A lone aspartate, the only charged residue of the site, sat in a helix beside a largely hydrophobic stretch of helix, strand and loop. The site belonged to the target, a cyclase from Chloroflexota (possibly one domain of it), and the binder was a nanobody.

Target sequence: MNVKVIVSFEVEDWGHFKEKFDSFEPFRTEAGITANAHKQVGTANTVFIIGDAPSIEAFQAFSGSDAQAERMTSAGVKSAPNVVVLES

Starting nanobody: EVQLVESGGGLVQTGDSLRLSCAASGSLFIFSARAWFRQAPGKQRELVARVDNLGRTTYADFAKVRFTISRDTAKQTVYLQMSSLRPEDTAVYYCAVNFWTTLYWGQGTQVTVSS

Here is the predicted structure of the unmutated complex.
């Protein structure tokens, strides 16, 4: 079952995060995931990711992998994310 | 908010088995790696076993033969099966959950192995 995901968190710097996030697109594509990053209006460094995954299991496997954790750390994520998974 | 609930500790004798459980609540934990650590009096906290979000496991050398980590995806629960317990296994056992840059700890459950 396809799912829509919304993930939000704080980053050290939006510009740095956005650049790194965009550069990581091939890893998302390989996992069947598409996503766009947005800075929340009125904040300096609050990020919302809005995306689609082919299943909750695919999202779990990708989002919880060591490789993704390293990528998000290198992109400057500094808080635990809030994660919402929706039927699509 | 993240909550970890450990259970299954207690006082046992050398040679006994115990099964520790850690139930996680909240949306983050279904995506996370899970681990058991332990801390004996006067010693540093040390890894016992880890299972990642894909079910791949890693064990400390002292645990490789005698302990098994497993998880129940449907219940968002991770287990540590301990067998052939020895007095040196006496420690507080902590559940830990890691997602990206965030590490959460449970309050711990005491395991005491008498000779």

Every structure and outcome here came from computation, and none was measured in an assay. Numbering runs sequentially along each chain, without an antibody scheme.

At the start, the binder's Arg50 formed a salt bridge with that aspartate, the target's Asp66. Its CDR1 loop lay against the target's Phe59, Gln60 and Val83, while CDR3 reached Phe9, Met72 and Pro81. This design served as the first running best.

The first design combined N98R and T101W in CDR3, and predicted binding was enhanced. Asn98 had made no steady contact, whereas arginine formed a salt bridge with the target's Asp66 and a hydrogen bond to the Gly64 backbone. Thr101 had rested on the target's Thr73, while the much larger tryptophan covered Phe9, Met72, Val77 and Pro81 and hydrogen-bonded to the Ser79 backbone. Charge pairing and hydrophobic burial could each have helped, and both changes were carried forward.

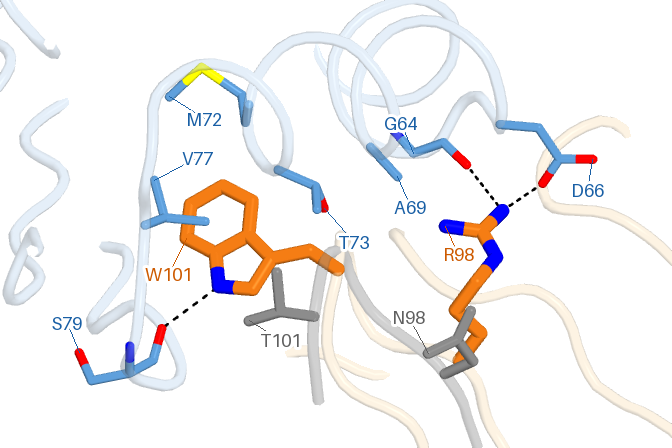
T101W and N98R near the target's Gly64, Asp66, Met72 and Val77, with old side chains gray, new ones orange and target residues blue. Only one of the repeated predictions is pictured each time, with dashes for its possible hydrogen bonds; the description keeps to bonds found in a majority of the models.

Our calculations indicated that S27T, N53K and Y104W together strongly disfavored complex formation. In CDR2, Asn53 had hydrogen-bonded to the target's Ala61 backbone and lain against Gly64, while the binder's Ser27 and Tyr104 had made little or no contact. The variant could not be placed reliably on the target, so the cause stayed unclear.

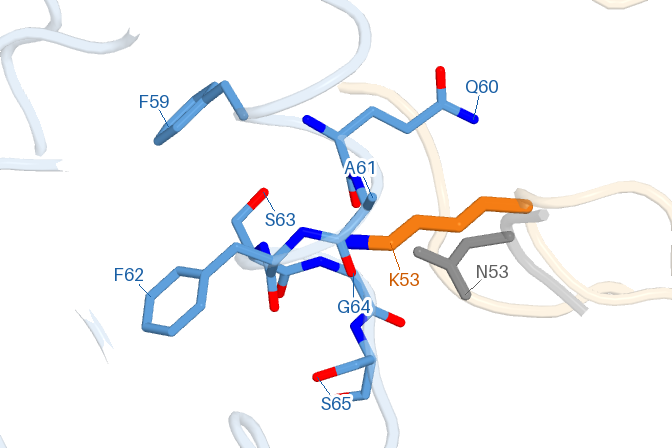
N53K, laid onto the earlier design's pose, near the target's Ala61 and Gly64.

As for F29W, I30P and W100F, the binder ended up with far better predicted binding. Phe29 in CDR1 had lacked a steady partner, but tryptophan spread across the target's Ile56, Phe59, Gln60, Val83 and Val85. Pro30 only grazed the target's Gln60, as isoleucine had. Phe100 gave up the target's Val7 but retained Phe59, Ser63, Pro81 and Val83. The newly covered hydrophobic surface was the likeliest explanation, though no change was isolated. All three were kept.

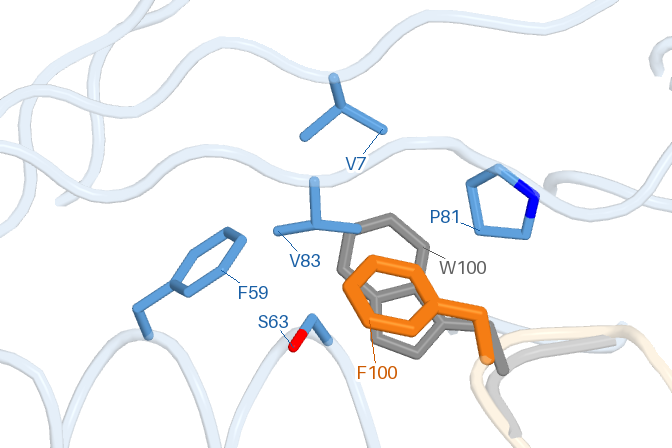
W100F among the target's Val7, Phe59, Ser63, Pro81 and Val83.

Set against the running best, W29L with W101P was predicted to be far worse. The model found no convincing pose. Both tryptophans had covered broad hydrophobic patches that smaller residues would probably struggle to fill, and proline could also have distorted CDR3.

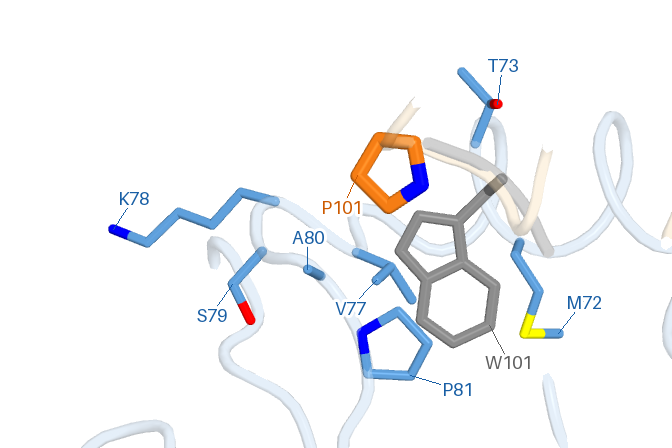
W101P near the target's Met72, Val77, Ser79 and Pro81.

Next came L28D and R34A in CDR1, which enhanced modelled binding. Neither position held a steady contact before or after. Elsewhere, the binder's Ser32 settled against the target's Gly64, Phe31 and Phe99 lost their contacts, and Asp52 came close to the target's like-charged Asp66. These shifts did not readily explain the gain. Both changes joined the running best.

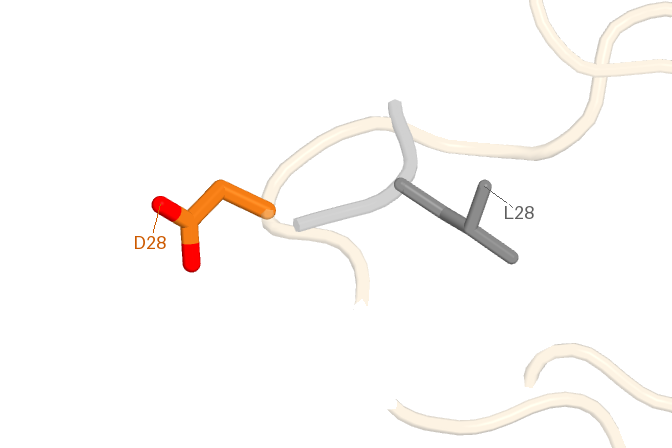
L28D, with no target residue close enough to be drawn.

The calculations indicated that A33V with N53P strongly disfavored the complex. Valine, like alanine, only brushed the target's Asp66. Proline lost Asn53's hydrogen bond to the target's Ala61 backbone and most of its contact with Gly64. That may have contributed, as may crowding of CDR1 by the branched valine.

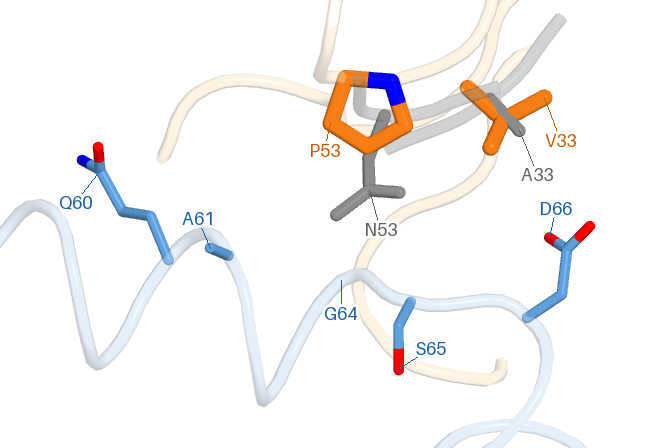
N53P and A33V near the target's Ala61, Gly64 and Asp66.

When W29L and W101P were tried on the updated running best, predicted binding ended up far worse. Again no reliable pose emerged, so the changes at 28 and 34 had not made up for replacing both tryptophans.

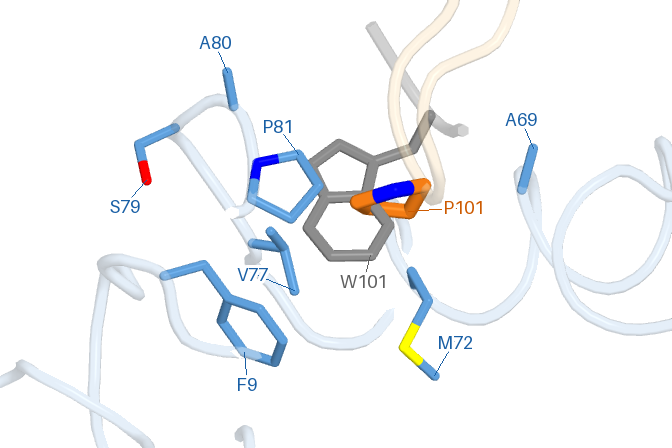
W101P beside the target's Phe9, Ala69, Met72 and Pro81.

Compared with the running best, P30K with T102E was computed to be worse. Lysine lost proline's faint touch on the target's Gln60, while glutamate kept threonine's contact with Ala80 and added Ser79. The contacts explained little, although neither new charge found a partner, and proline may have helped shape CDR1.

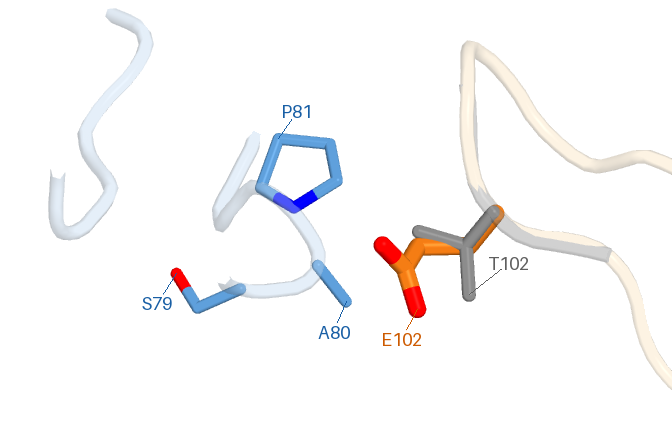
T102E beside the target's Ser79, Ala80 and Pro81.

Another design combined N53P, F99Y and T102F, and predicted binding was essentially unaffected. Pro53 traded the Ala61 hydrogen bond and Gly64 contact for packing on the target's Ser65 and Asp66. Position 99 still had no steady partner, and Phe102 lay on the target's Ser79 as well as Ala80. Asn53's hydrogen bond therefore seemed dispensable in this combination. The running best stayed as it was.

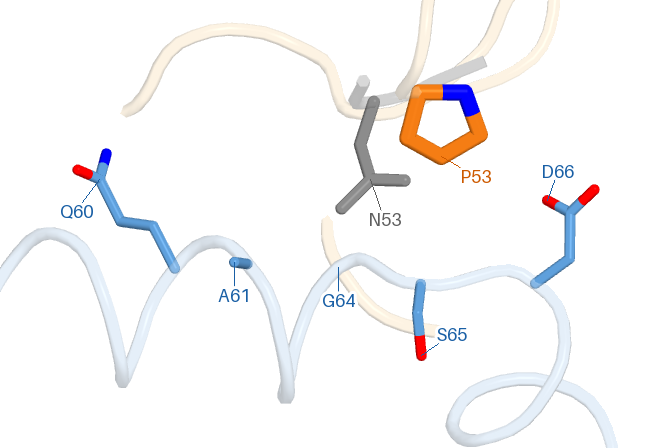
N53P near the target's Ala61, Gly64, Ser65 and Asp66.

Our calculations indicated that A33V, N53P and F99Y disfavored complex formation. Pro53 left the target's Ala61 and Gly64 for Asp66, which Val33 only grazed, and Tyr99 made no steady contact. This design differed from the previous one in having Val33 and lacking Phe102, so either difference could account for the drop.

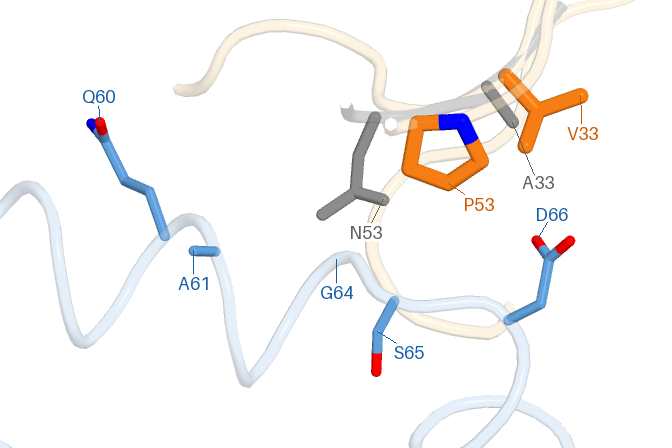
N53P and A33V beside the target's Gly64, Ser65 and Asp66.

As for P30T and R50K, the binder was expected to bind worse. Lysine kept the positive charge but scarcely reached the target's Asp66, losing the salt bridge that the longer, forked arginine had made. Thr30 lost the light touch on the target's Gln60, and the binder's Trp29 slipped off Ile56. Either loop could have been responsible.

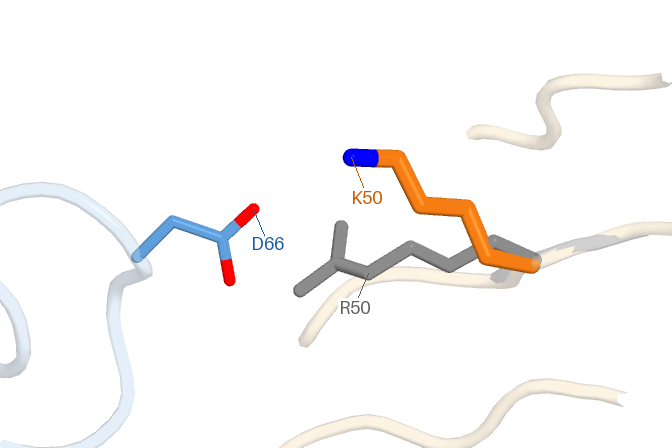
R50K beside the target's Asp66.

Relative to the running best, W29L, N53P and T102F came out far worse in the model. Of the target patch that tryptophan had covered, leucine held only Val83. Pro53 lay along the target's Gly64 to Asp66 without the Ala61 hydrogen bond, and Phe102 added Ser79. Those two changes had been tolerated alongside F99Y, so suspicion fell mainly on W29L.

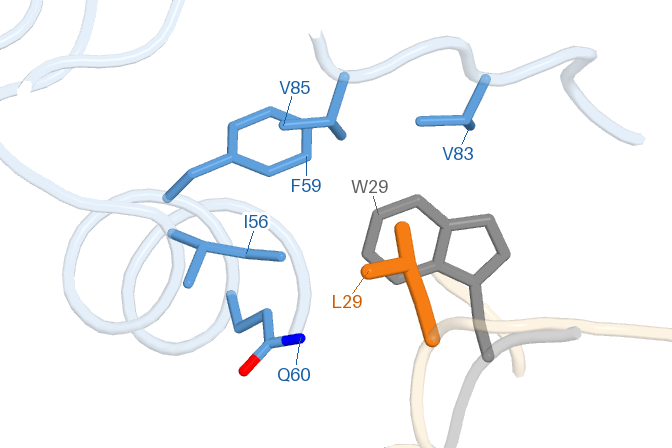
W29L facing the target's Ile56, Phe59, Gln60, Val83 and Val85.

With S32L and R98L, predicted binding was greatly diminished. No dependable pose remained to inspect. Leucine could supply neither Arg98's salt bridge to the target's Asp66 nor its side-chain hydrogen bonding, and it may have been too bulky where Ser32 had nestled against the target's Gly64.

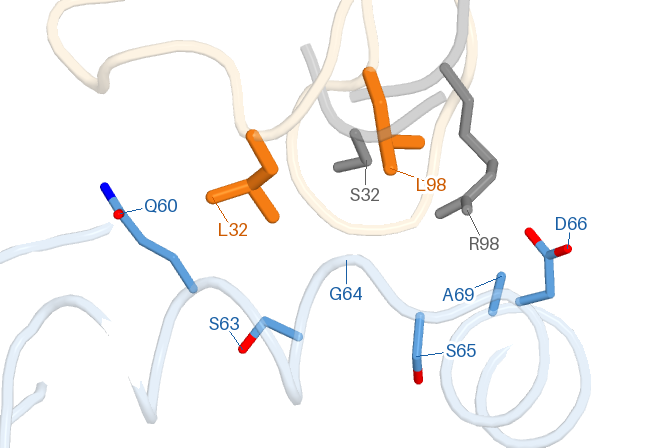
R98L and S32L near the target's Gly64, Asp66 and Ala69.

The calculations indicated that R50Q with F100L disfavored the complex. Neutral glutamine lost the salt bridge to the target's Asp66. Leucine kept the target's Ser63 and Pro81 but let go of Phe59 and Val83, suggesting that an aromatic ring filled this space better. New CDR2 contacts with the target's Gln60 and Ala61 did not appear to compensate.

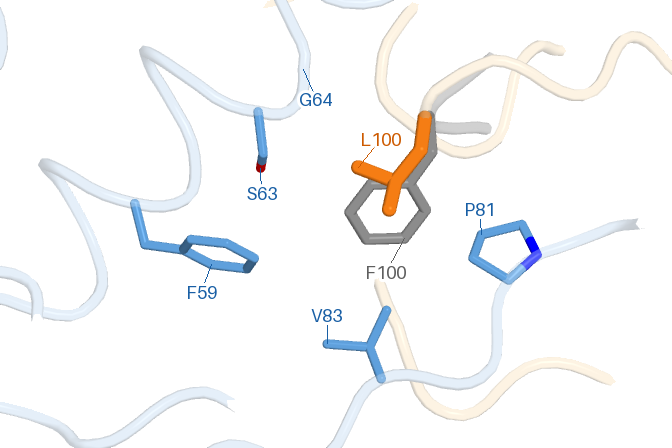
F100L among the target's Phe59, Ser63, Pro81 and Val83.

As for W29L, T58K and T102F, modelled binding ended up worse. Leu29 again retained only the target's Val83, Phe102 added Ser79, and position 58 made no steady contact with either side chain. The uncovered patch was once more the likely cost, though the smaller drop than in the other Leu29 designs showed that the accompanying changes mattered.

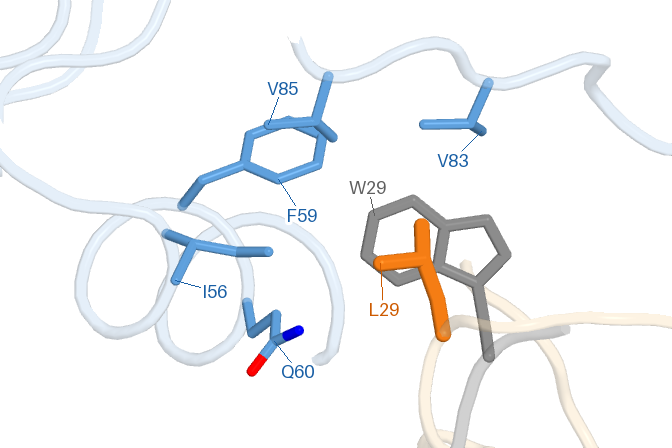
W29L near the target's Ile56, Phe59, Val83 and Val85.

Against the running best, R56G with W101A was predicted to be worse. The binder's position 56 had no steady contact before or after. Ala101 kept only the target's Ala69, giving up Phe9, Met72, Val77, Pro81 and the Ser79 hydrogen bond. Emptying that pocket probably caused the decline, although glycine could also have loosened CDR2.

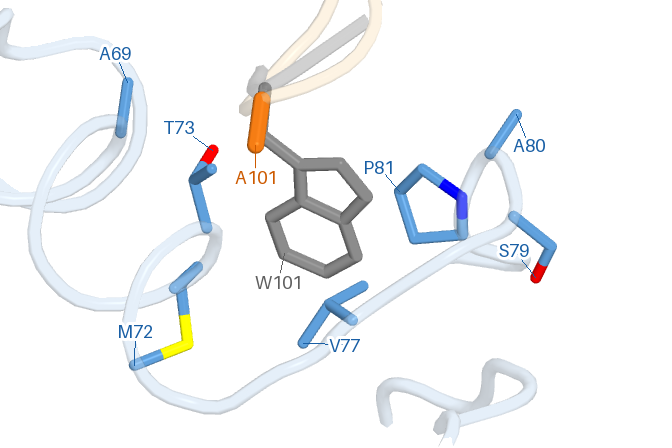
W101A facing the target's Ala69, Met72, Val77 and Pro81.

The design with W29V, N53Y and F100L showed greatly diminished binding in the prediction. Val29 reached only the target's Phe59, and Leu100 only Pro81 and Val83. Tyr53 lay along the target's Gly64 to Asp66 without the Ala61 hydrogen bond, and the binder's Arg50 lost its salt bridge. Shrinking two neighbors on the hydrophobic surface plausibly unsettled the wider interface.

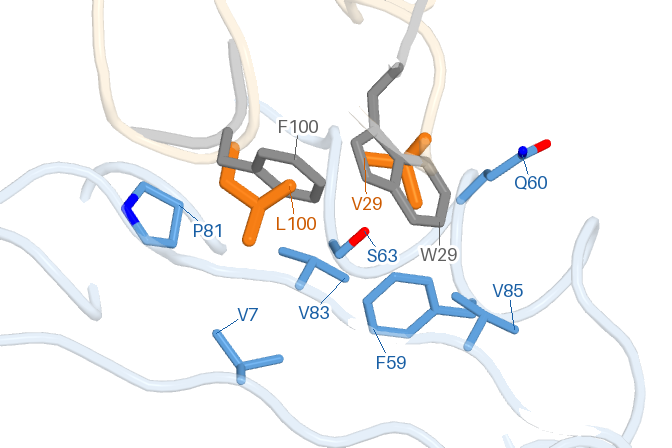
F100L and W29V near the target's Phe59, Pro81, Val83 and Val85.

Our calculations indicated that F100W, W101S and T102L strongly disfavored complex formation. Trp100 added the target's Val7 and Met72, and Leu102 added Ser79, but Ser101 touched only Ala69. Extra bulk on either side apparently could not replace a tryptophan in the pocket at 101.

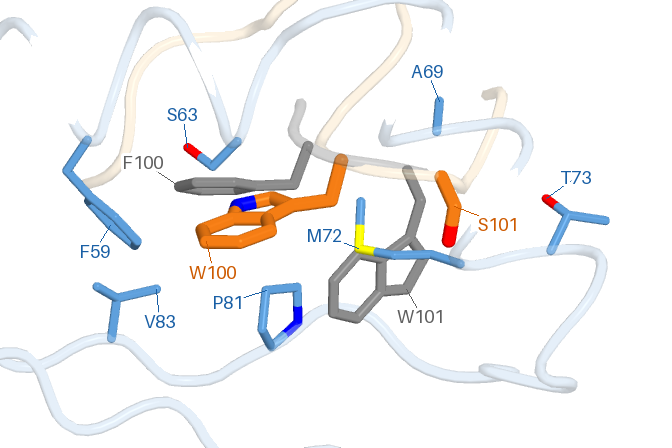
F100W and W101S near the target's Phe59, Ala69, Met72 and Pro81.

The best design overall carried L28D, F29W, I30P, R34A, N98R, W100F and T101W. It was predicted to bind far better than the start, with a confidently modelled interface.

Final nanobody: EVQLVESGGGLVQTGDSLRLSCAASGSDWPFSAAAWFRQAPGKQRELVARVDNLGRTTYADFAKVRFTISRDTAKQTVYLQMSSLRPEDTAVYYCAVRFFWTLYWGQGTQVTVSS

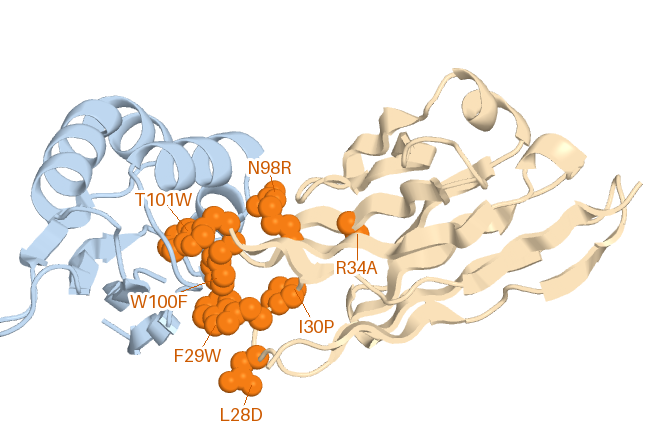
The whole final complex, with the target pale blue, the binder pale orange and side chains that differ from the start as orange spheres.

For this target, the predictions favored three aromatic side chains on the binder. Trp29 covered the target's patch around Ile56, Phe59, Val83 and Val85, Phe100 lay against Phe59, Pro81 and Val83, and Trp101 filled the pocket formed by Phe9, Ala69, Met72, Val77 and Pro81. They also favored arginines at binder positions 50 and 98, both paired with the target's Asp66. The binder's small Ser32 and polar Asn53 supported the interface around the target's Gly64, although positions 53, 99 and 102 tolerated change in one combination.

The predictions argued against smaller side chains at 29 or 101, leucine at 100, and replacing either arginine, even with lysine at 50. Designs with Val33 or without Pro30 also fared worse, for less evident reasons. Because every design combined changes, these preferences remain inferences from recurring patterns.